The target was an ArsR/SmtB family transcription factor from Ktedonobacter.

Target sequence: VPSAYVWPRLHIIFEEDMLVALVYSIQQFQEEGSAPVPPERLLKLLRAAGDMTRLQILQLLSQRPRSTREIAGILNLTEAGISKHLKLLQDAGFVCPERSSYYVLYQSQREPLAEITRGLERLF

Starting nanobody, numbered sequentially along the chain: QVQLVESGGGLVQAGGSLRLSCAASGFTSDDYVTWWYRQAPGKEREWVAAIAYPDGGTWYADSVKGRFTISRDNAKNTVYLQMNSLKPEDTAVYYCNVDETLGGGGTEDYWGQGTQVTVSA

In silico complex, binder last:
């Protein structure tokens, strides 16, 4: 494309203008690929994760998939109690059960953590 | 006693494939889960894939879904990890592990010595 130069910085800026146009394109693409988290969604995520037991569950699931019985045993809590916590986490999207004929293992999901990070960073 | 022997590691170029094996013996449980883990230098060990015996249910880490396939040959008591489209970041020592605790028992961790996988750019 034709260059419009008036001085070395403008010439560099024209080369950087081509790079700046590319950078603008990349920045716009990155911003569009990083959708804003609605306030209600952010609150739902924070409420689901804002419990000591549920944080402990997420920490255990970050290591590998685990069953309700396994989590209950490690945390020395009842299976029924862990199941209630897992349902809250699942409803918010933090965990997903993976089924087998003999086993149901819960696996953690990374997207809600990214959503929280984006949502909080945009508030500040 | 439970014994696990990994094999099949090696050096391969990016985009290539390797098939790891985990031969197991000595189990008394009728159901258990076999895991593949890996540990790259300077990083924590991470799980890769798992397969349940006897029903064959499978689980994969997000980083390997679509590229790795775990399978089991019941006649040979051997679990395989087929690794396709390998990337340099897959370079690690790969370990198999058998977890008999999912059936409600205590925690029993059996580990092999590992097999090195190196993926060159």
């Amino acid at each position: 494309v034709p260059s419009a130069y008036v001085w070395p910085r403008l010439h560099i800026i024209f080369e950087e203008d081509m790079l700046v146009a590319l950078v603008y394109s990349i920045q716009q693409f990155q911003e569009e690929g990083s959708a804003p988290v609605p306030p209600e969604r952010l609150l739902k995520l924070l409420r689901a994760a804002g419990d000591m037991t549920r944080l402990q569950i997420l920490q255990l699931l970050s290591q590998r998939p685990r069953s309700t019985r396994e989590i209950a045993g490690i945390l020395n809590l009842t299976e029924a109690g862990i199941s209630k916590h897992l349902k809250l986490l699942q409803d918010a999207g933090f965990v997903c059960p993976e089924r087998s004929s003999y086993y149901v293992l819960y696996q953690s999901q990374r997207e809600p953590l990214a959503e929280i990070t984006r949502g909080l960073e945009r508030l500040f | 006693q439970v014994q696990l022997v990994e094999s099949g590691g090696g050096l391969v170029q990016a985009g290539g494939s390797l098939r790891l094996s985990c031969a197991a013996s000595g189990f008394t449980s009728d159901d258990y889960v076999t895991w593949w883990y890996r540990q790259a230098p300077g990083k924590e060990r991470e799980w890769v894939a798992a397969i349940a015996y006897p029903d064959g249910g499978t689980w994969y880490a997000d980083s390997v879904k679509g590229r790795f396939t775990i399978s089991r040959d019941n006649a040979k008591n051997t679990v395989y990890l087929q690794m396709n489209s390998l990337k340099p970041e897959d370079t690690a020592v790969y370990y198999c592990n058998v977890d008999e605790t999912l059936g409600g028992g205590g925690t029993e961790d059996y580990w092999g010595q590992g097999t090195q996988v190196t993926v060159s750019a």

All structures and outcomes below were computational predictions, and none was confirmed by experiment.

## Round 1: A52P and G103S

Together, A52P in CDR2 and G103S in CDR3 were predicted to weaken binding. Binder A52 had packed against target Y103, while binder G103 had only grazed target R69 and Y103. The mutant could not be placed reliably on the target, so its contacts offered no explanation, and the starting design was kept.

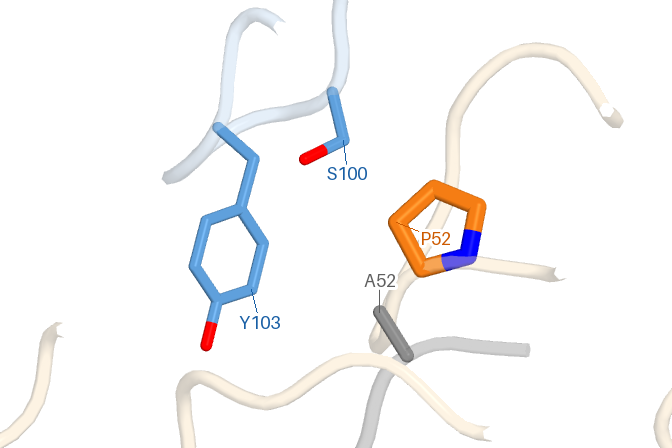
A52P beside target S100 and Y103, with the old side chain in gray, the new one in orange and target residues in blue. Dashes in these pictures mark polar contacts in a single prediction; the text counts only contacts that most of the models share.

## Round 2: W35I

Computed binding went down sharply with W35I in CDR1, which was discarded. The tryptophan had rested against target R64, P65 and L105, and no dependable binding arrangement emerged without it. Isoleucine is also hydrophobic, but was probably too small to cover the surface spanned by the indole ring.

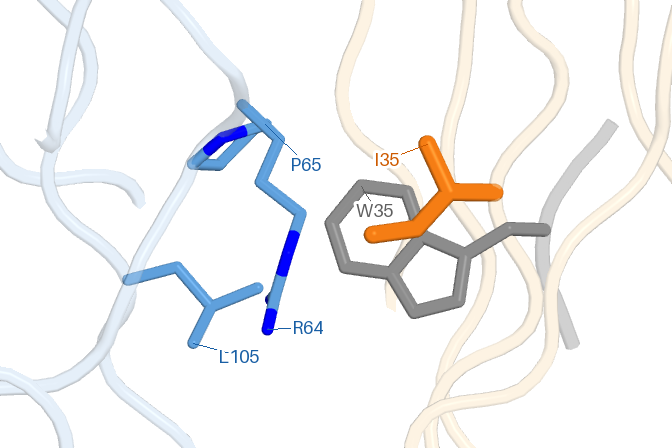
W35I with target R64, P65 and L105.

## Round 3: D99T

The CDR3 mutation D99T was predicted to strengthen binding. The aspartate had formed a salt bridge with target R64 but also sat near the negatively charged target E70. Threonine only brushed R64, suggesting that relief from repulsion outweighed the lost bridge.

Elsewhere, binder D55 gained packing against target Y103, the backbone of binder T58 hydrogen-bonded to target S100, and binder K65 formed a salt bridge with target E98. Binder Y32 and V33 lost contacts with target Y103, as did binder P54 with target Y102. This became the best design so far.

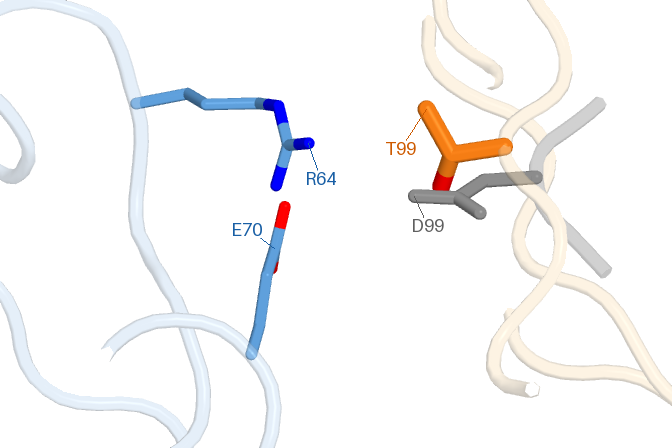
D99T with target R64 and E70.

## Round 4: P54I

Adding P54I in CDR2 was predicted to impair binding. The proline had no stable target contact in this background, whereas isoleucine packed against target Y102 and Y103. Binder T107 also reached target E70, but binder D55 lost its packing against Y103. These exchanges did not clearly explain the decline, and proline was retained.

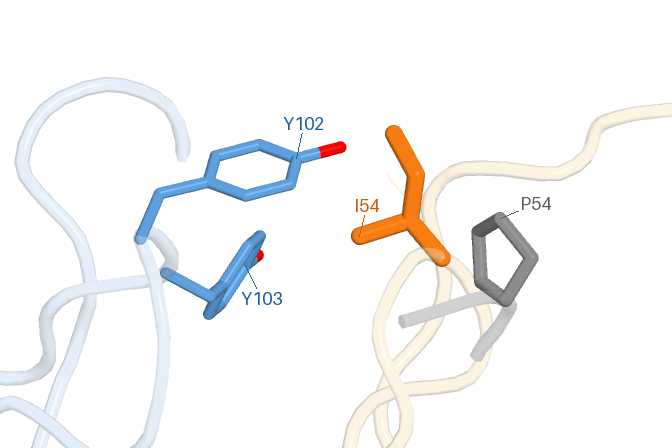
P54I near target Y102 and Y103, with the old binder superimposed on the new pose.

## Round 5: V33L and T101I

The design carrying V33L in CDR1 and T101I in CDR3 was expected to be a stronger binder. Neither old residue had consistently touched the target. Now L33 packed against target Y103 and L105, and I101 against target R69 and E70, plausibly because the larger nonpolar side chains reached further.

Binder D31 gained a salt bridge to target R69, binder W35 packing against target L105, and binder Y37 a hydrogen bond to target R64. Contacts from binder W47 and K65 to target Q107 and E98, respectively, disappeared. Both mutations entered the best design so far, with their separate contributions unresolved.

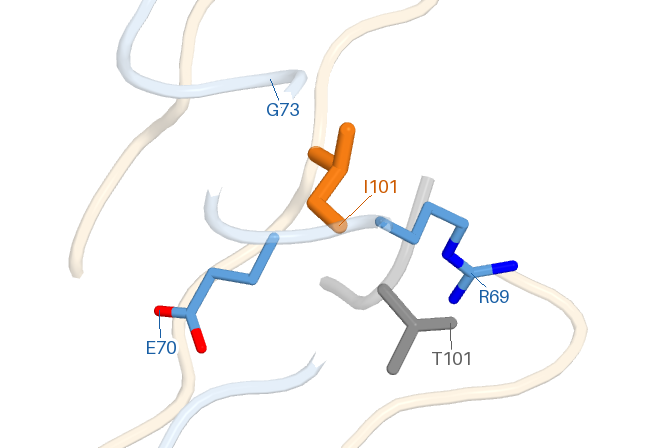
T101I near target R69, E70 and G73, with the old binder overlaid on the new pose.

## Round 6: I101F

With I101F in CDR3, computed binding went down, and isoleucine stayed. Phenylalanine met the same target residues, R69 and E70, but a backbone hydrogen bond between binder G106 and target G73 was lost. In this setting, the ring may have displaced the loop without finding a new partner.

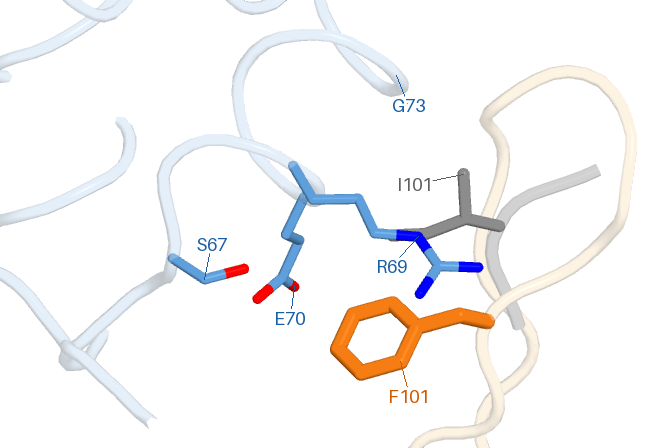
I101F with target S67, R69, E70 and G73.

## Round 7: G104D

G104D in CDR3 was predicted to be damaging and was not kept. Neither residue made a persistent target contact, so the effect was probably indirect, perhaps through reduced loop flexibility or the added charge. Binder L33 lost its packing against target Y103, and binder N97 and G106 lost their hydrogen bonds to target R64 and G73, respectively.

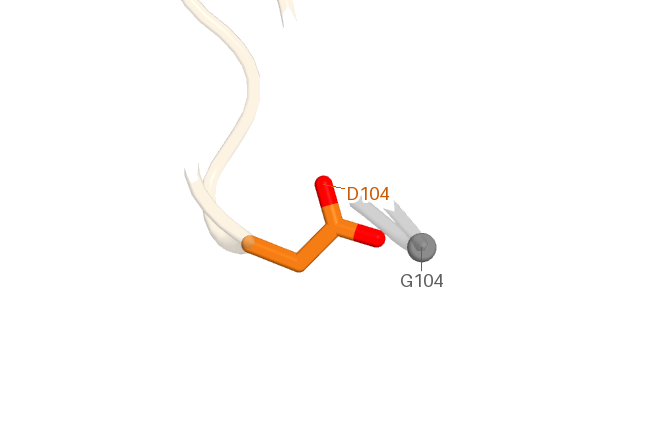
G104D with the old binder overlaid on the new pose and no target residue near enough to draw.

## Round 8: G57P

The CDR2 mutation G57P was predicted to weaken binding greatly and was dropped. Glycine had made only glancing contact with target S100 and S101, yet the proline variant gave no credible complex. The loop may have needed the small size or backbone freedom of glycine.

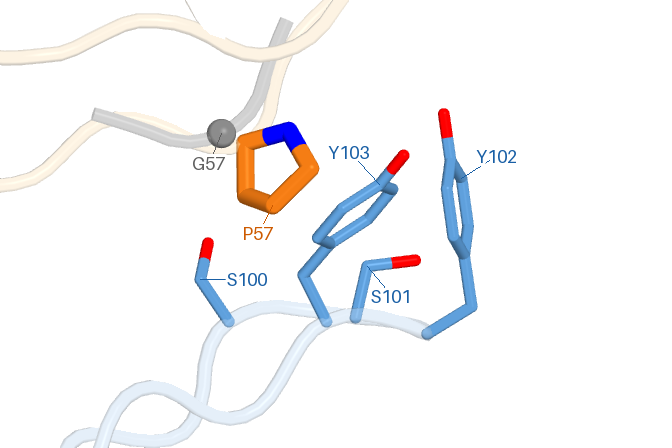
G57P with target S100, S101, Y102 and Y103.

## Round 9: T99L and I101A

Combining T99L and I101A in CDR3 gave what was expected to be a much weaker binder. In the best design so far, T99 hydrogen-bonded to target R64, whereas leucine, lacking a hydroxyl, merely skimmed target R64 and E70. Alanine gave up the packing of I101 against target R69 and E70.

The binder shifted, and although its L102 gained contact with target Y103, its D31, N97 and G106 lost polar links to the target. Either mutation could have driven the decline, and neither was kept.

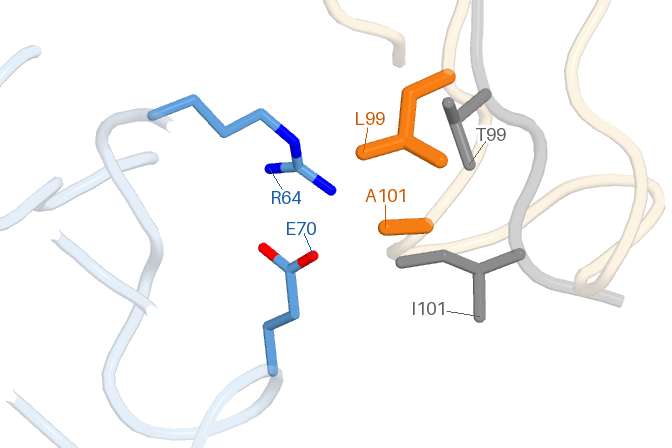
I101A and T99L near target R64 and E70, with the old binder superimposed on the new pose.

## Round 10: L33F and W59V

Computed binding fell steeply with L33F in CDR1 and W59V in CDR2, and both were discarded. Phenylalanine preserved the leucine's contacts with target Y103 and L105. W59 had hydrogen-bonded to the backbone of target E98 and lain against target E98, S100, Y103 and L105, but valine reached only L105. Binder W35 and N97 also lost contacts. Removal of the broad indole seemed the likelier cause, though it was not tested alone.

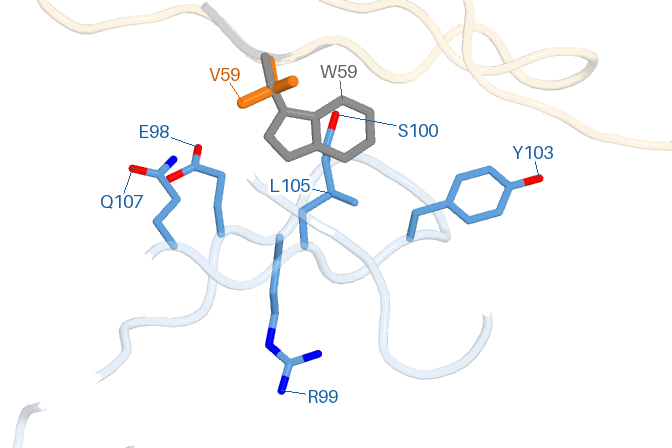
W59V with target E98, R99, S100, Y103, L105 and Q107.

## Round 11: A52Y and Y53F

The neighbouring CDR2 mutations A52Y and Y53F were predicted to impair binding and were set aside. Y52 still packed against target Y103, but the backbone hydrogen bond from binder position 53 to that residue disappeared. Binder D55 traded packing against target Y102 and Y103 for S101, and binder N97 lost its bond to target R64. Added bulk at position 52 may have moved the loop, although Y53F could also have contributed.

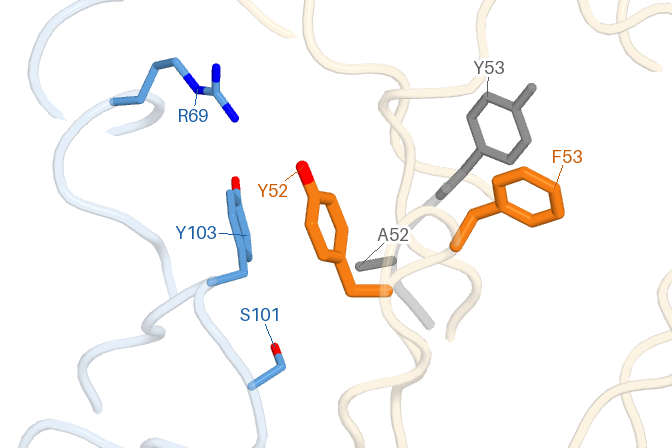
A52Y and Y53F with target R69, S101 and Y103.

## Round 12: W59H and G106N

W59H in CDR2 with G106N in CDR3 was predicted to be severely damaging, so neither was adopted. W59 had covered the target patch around E98, Y103 and L105, and G106 had bonded backbone to backbone with target G73. The mutant's position was too uncertain to assign contacts. A smaller ring and a less flexible loop were both plausible causes.

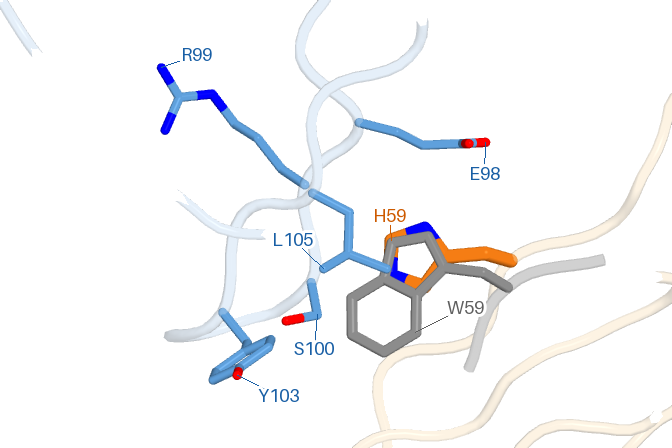
W59H with target E98, R99, S100, Y103 and L105.

## Round 13: D55A and I101P

Pairing D55A in CDR2 with I101P in CDR3 was predicted to weaken binding substantially. Alanine kept packing against target Y102 and Y103 but could not reproduce the aspartate's hydrogen bonds to target S101 and the Y102 backbone. Proline lost the packing against target R69 and E70 and only grazed Y103. The binder moved, and its D31, W35 and N97 lost contacts. The two effects could not be separated, and the pair was dropped.

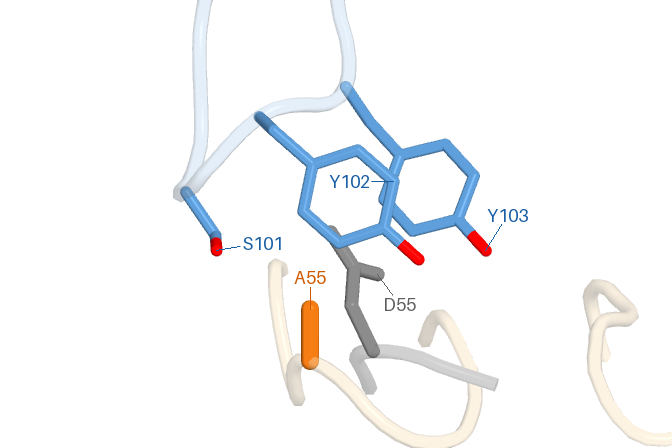
D55A with target S101, Y102 and Y103.

## Round 14: A52V

A52V in CDR2 lowered computed binding, and alanine was retained. Both residues packed against target Y103. Binder W47 and K65 regained contacts with target Q107 and E98, but binder D31, L33 and W35 lost theirs with target R69, Y103 and L105, respectively. Even modest extra bulk here appeared to change how the binder sat.

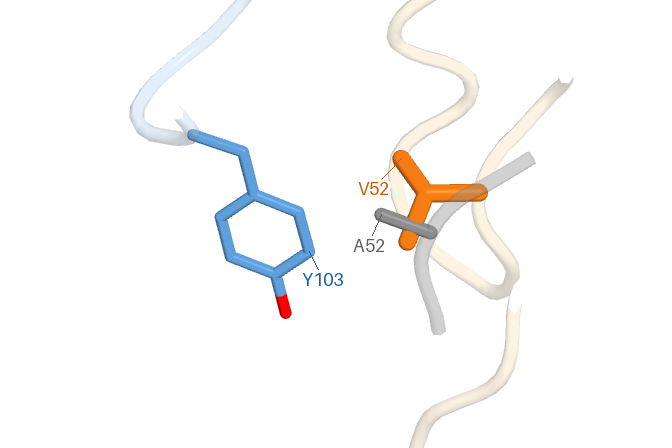
A52V with target Y103.

## Round 15: G57L

The CDR2 variant G57L was expected to be a far weaker binder and was not kept. Glycine had lightly touched target S100 and S101, and leucine, like proline before it, left no reliable placement. Similar results from such different residues suggested a need for glycine itself.

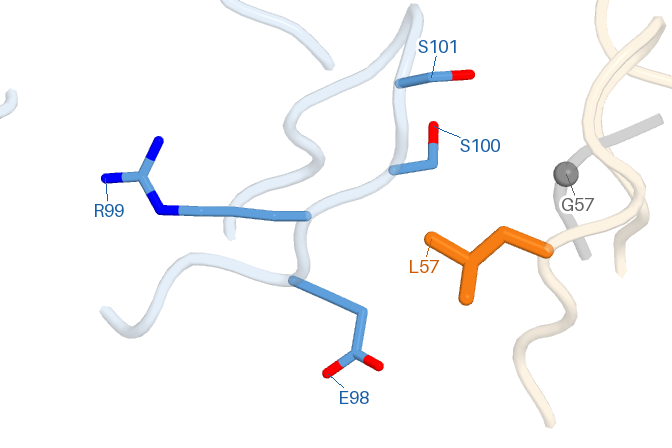
G57L with target E98, R99, S100 and S101.

## Round 16: T99Y and T107A

Computed binding went down when T99Y and T107A were combined in CDR3. Tyrosine exchanged the hydrogen bond to target R64 for packing against target E70 and I74, while alanine lost the contact of T107 with I74. Binder N97 and G106 also lost their hydrogen bonds to the target. The new packing apparently did not compensate, and both threonines stayed.

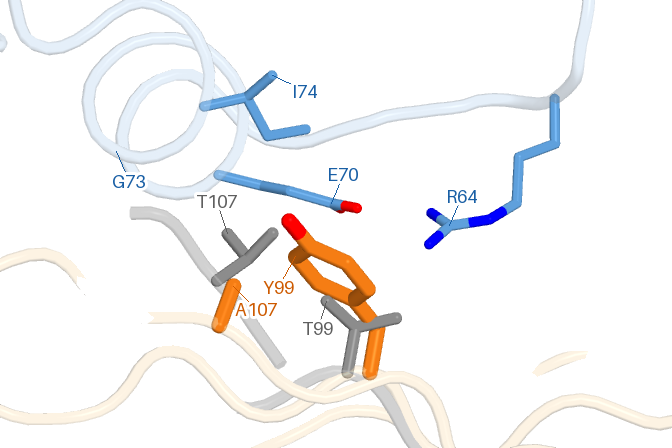
T99Y and T107A with target R64, E70, G73 and I74.

## Round 17: P54I and I101Y

P54I in CDR2 together with I101Y in CDR3 was predicted to improve binding, and both were kept. Isoleucine packed against target Y102, where proline had made no lasting contact, and binder position 101 switched from target R69 and E70 to target Y103. Binder D55 gained hydrogen bonds to target S100 and the S101 backbone, and binder W47 regained target Q107, while binder D31, W35 and Y37 lost contacts.

Closer engagement of the target's tyrosine-bearing loop may have outweighed those losses. P54I alone had been unfavorable in an earlier background and I101Y was never tested alone, so neither could take sole credit.

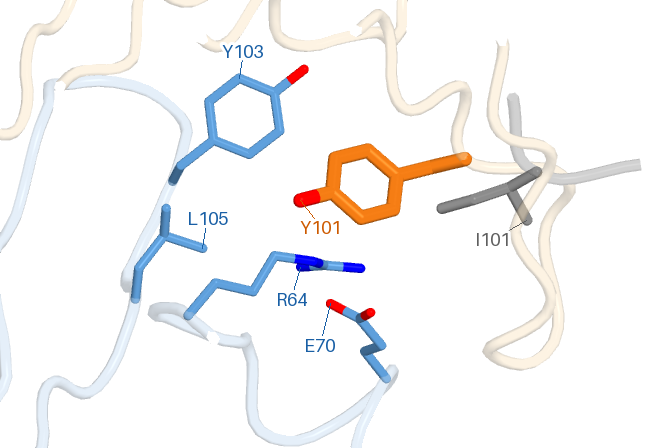
I101Y near target R64, E70, Y103 and L105, with the old binder overlaid on the new pose.

## Final design and target preferences

The round 17 design was the best overall. It differed from the start by V33L, P54I, D99T and T101Y and was expected to be a much stronger binder, with a confidently modelled interface.

Final sequence: QVQLVESGGGLVQAGGSLRLSCAASGFTSDDYLTWWYRQAPGKEREWVAAIAYIDGGTWYADSVKGRFTISRDNAKNTVYLQMNSLKPEDTAVYYCNVTEYLGGGGTEDYWGQGTQVTVSA

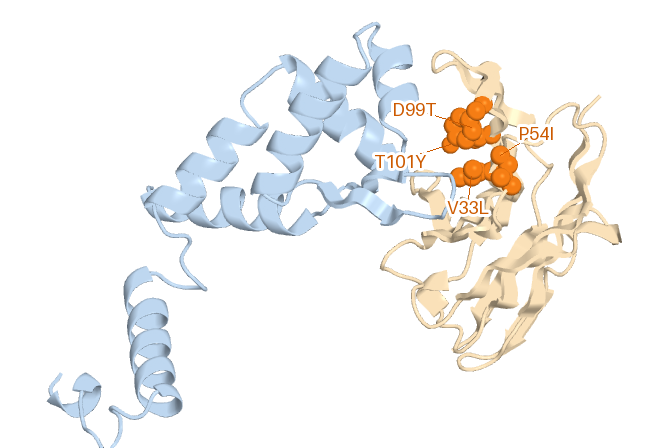
The final complex, with the target in pale blue, the binder in pale orange and side chains that differ from the start as orange spheres.

The predictions favored a binder that surrounded the target loop from S100 to Y103 with nonpolar packing and hydrogen bonds. Binder L33, A52, W59 and Y101 packed against target Y103, and binder D31 hydrogen-bonded to it. Binder I54 lay against target Y102, while the carboxylate of binder D55 bonded to the loop's serines and backbone. Large aromatic side chains covered the adjoining surface, with binder W35 and W47 on target R64 and P65, and binder W59 on target E98 and L105. Near target E70, which binder T107 contacted, neutral threonine was preferred to aspartate at binder position 99.

The predictions also favored keeping alanine at binder position 52 and glycine at 57, and disfavored shrinking W35 or placing aspartate at 104. Smaller residues at binder position 59, alanine at 55 and bulky residues at 99 also looked unfavorable, though only in paired mutations. Additional packing did not always raise computed binding, and choices at binder positions 54 and 101 were best judged in combination.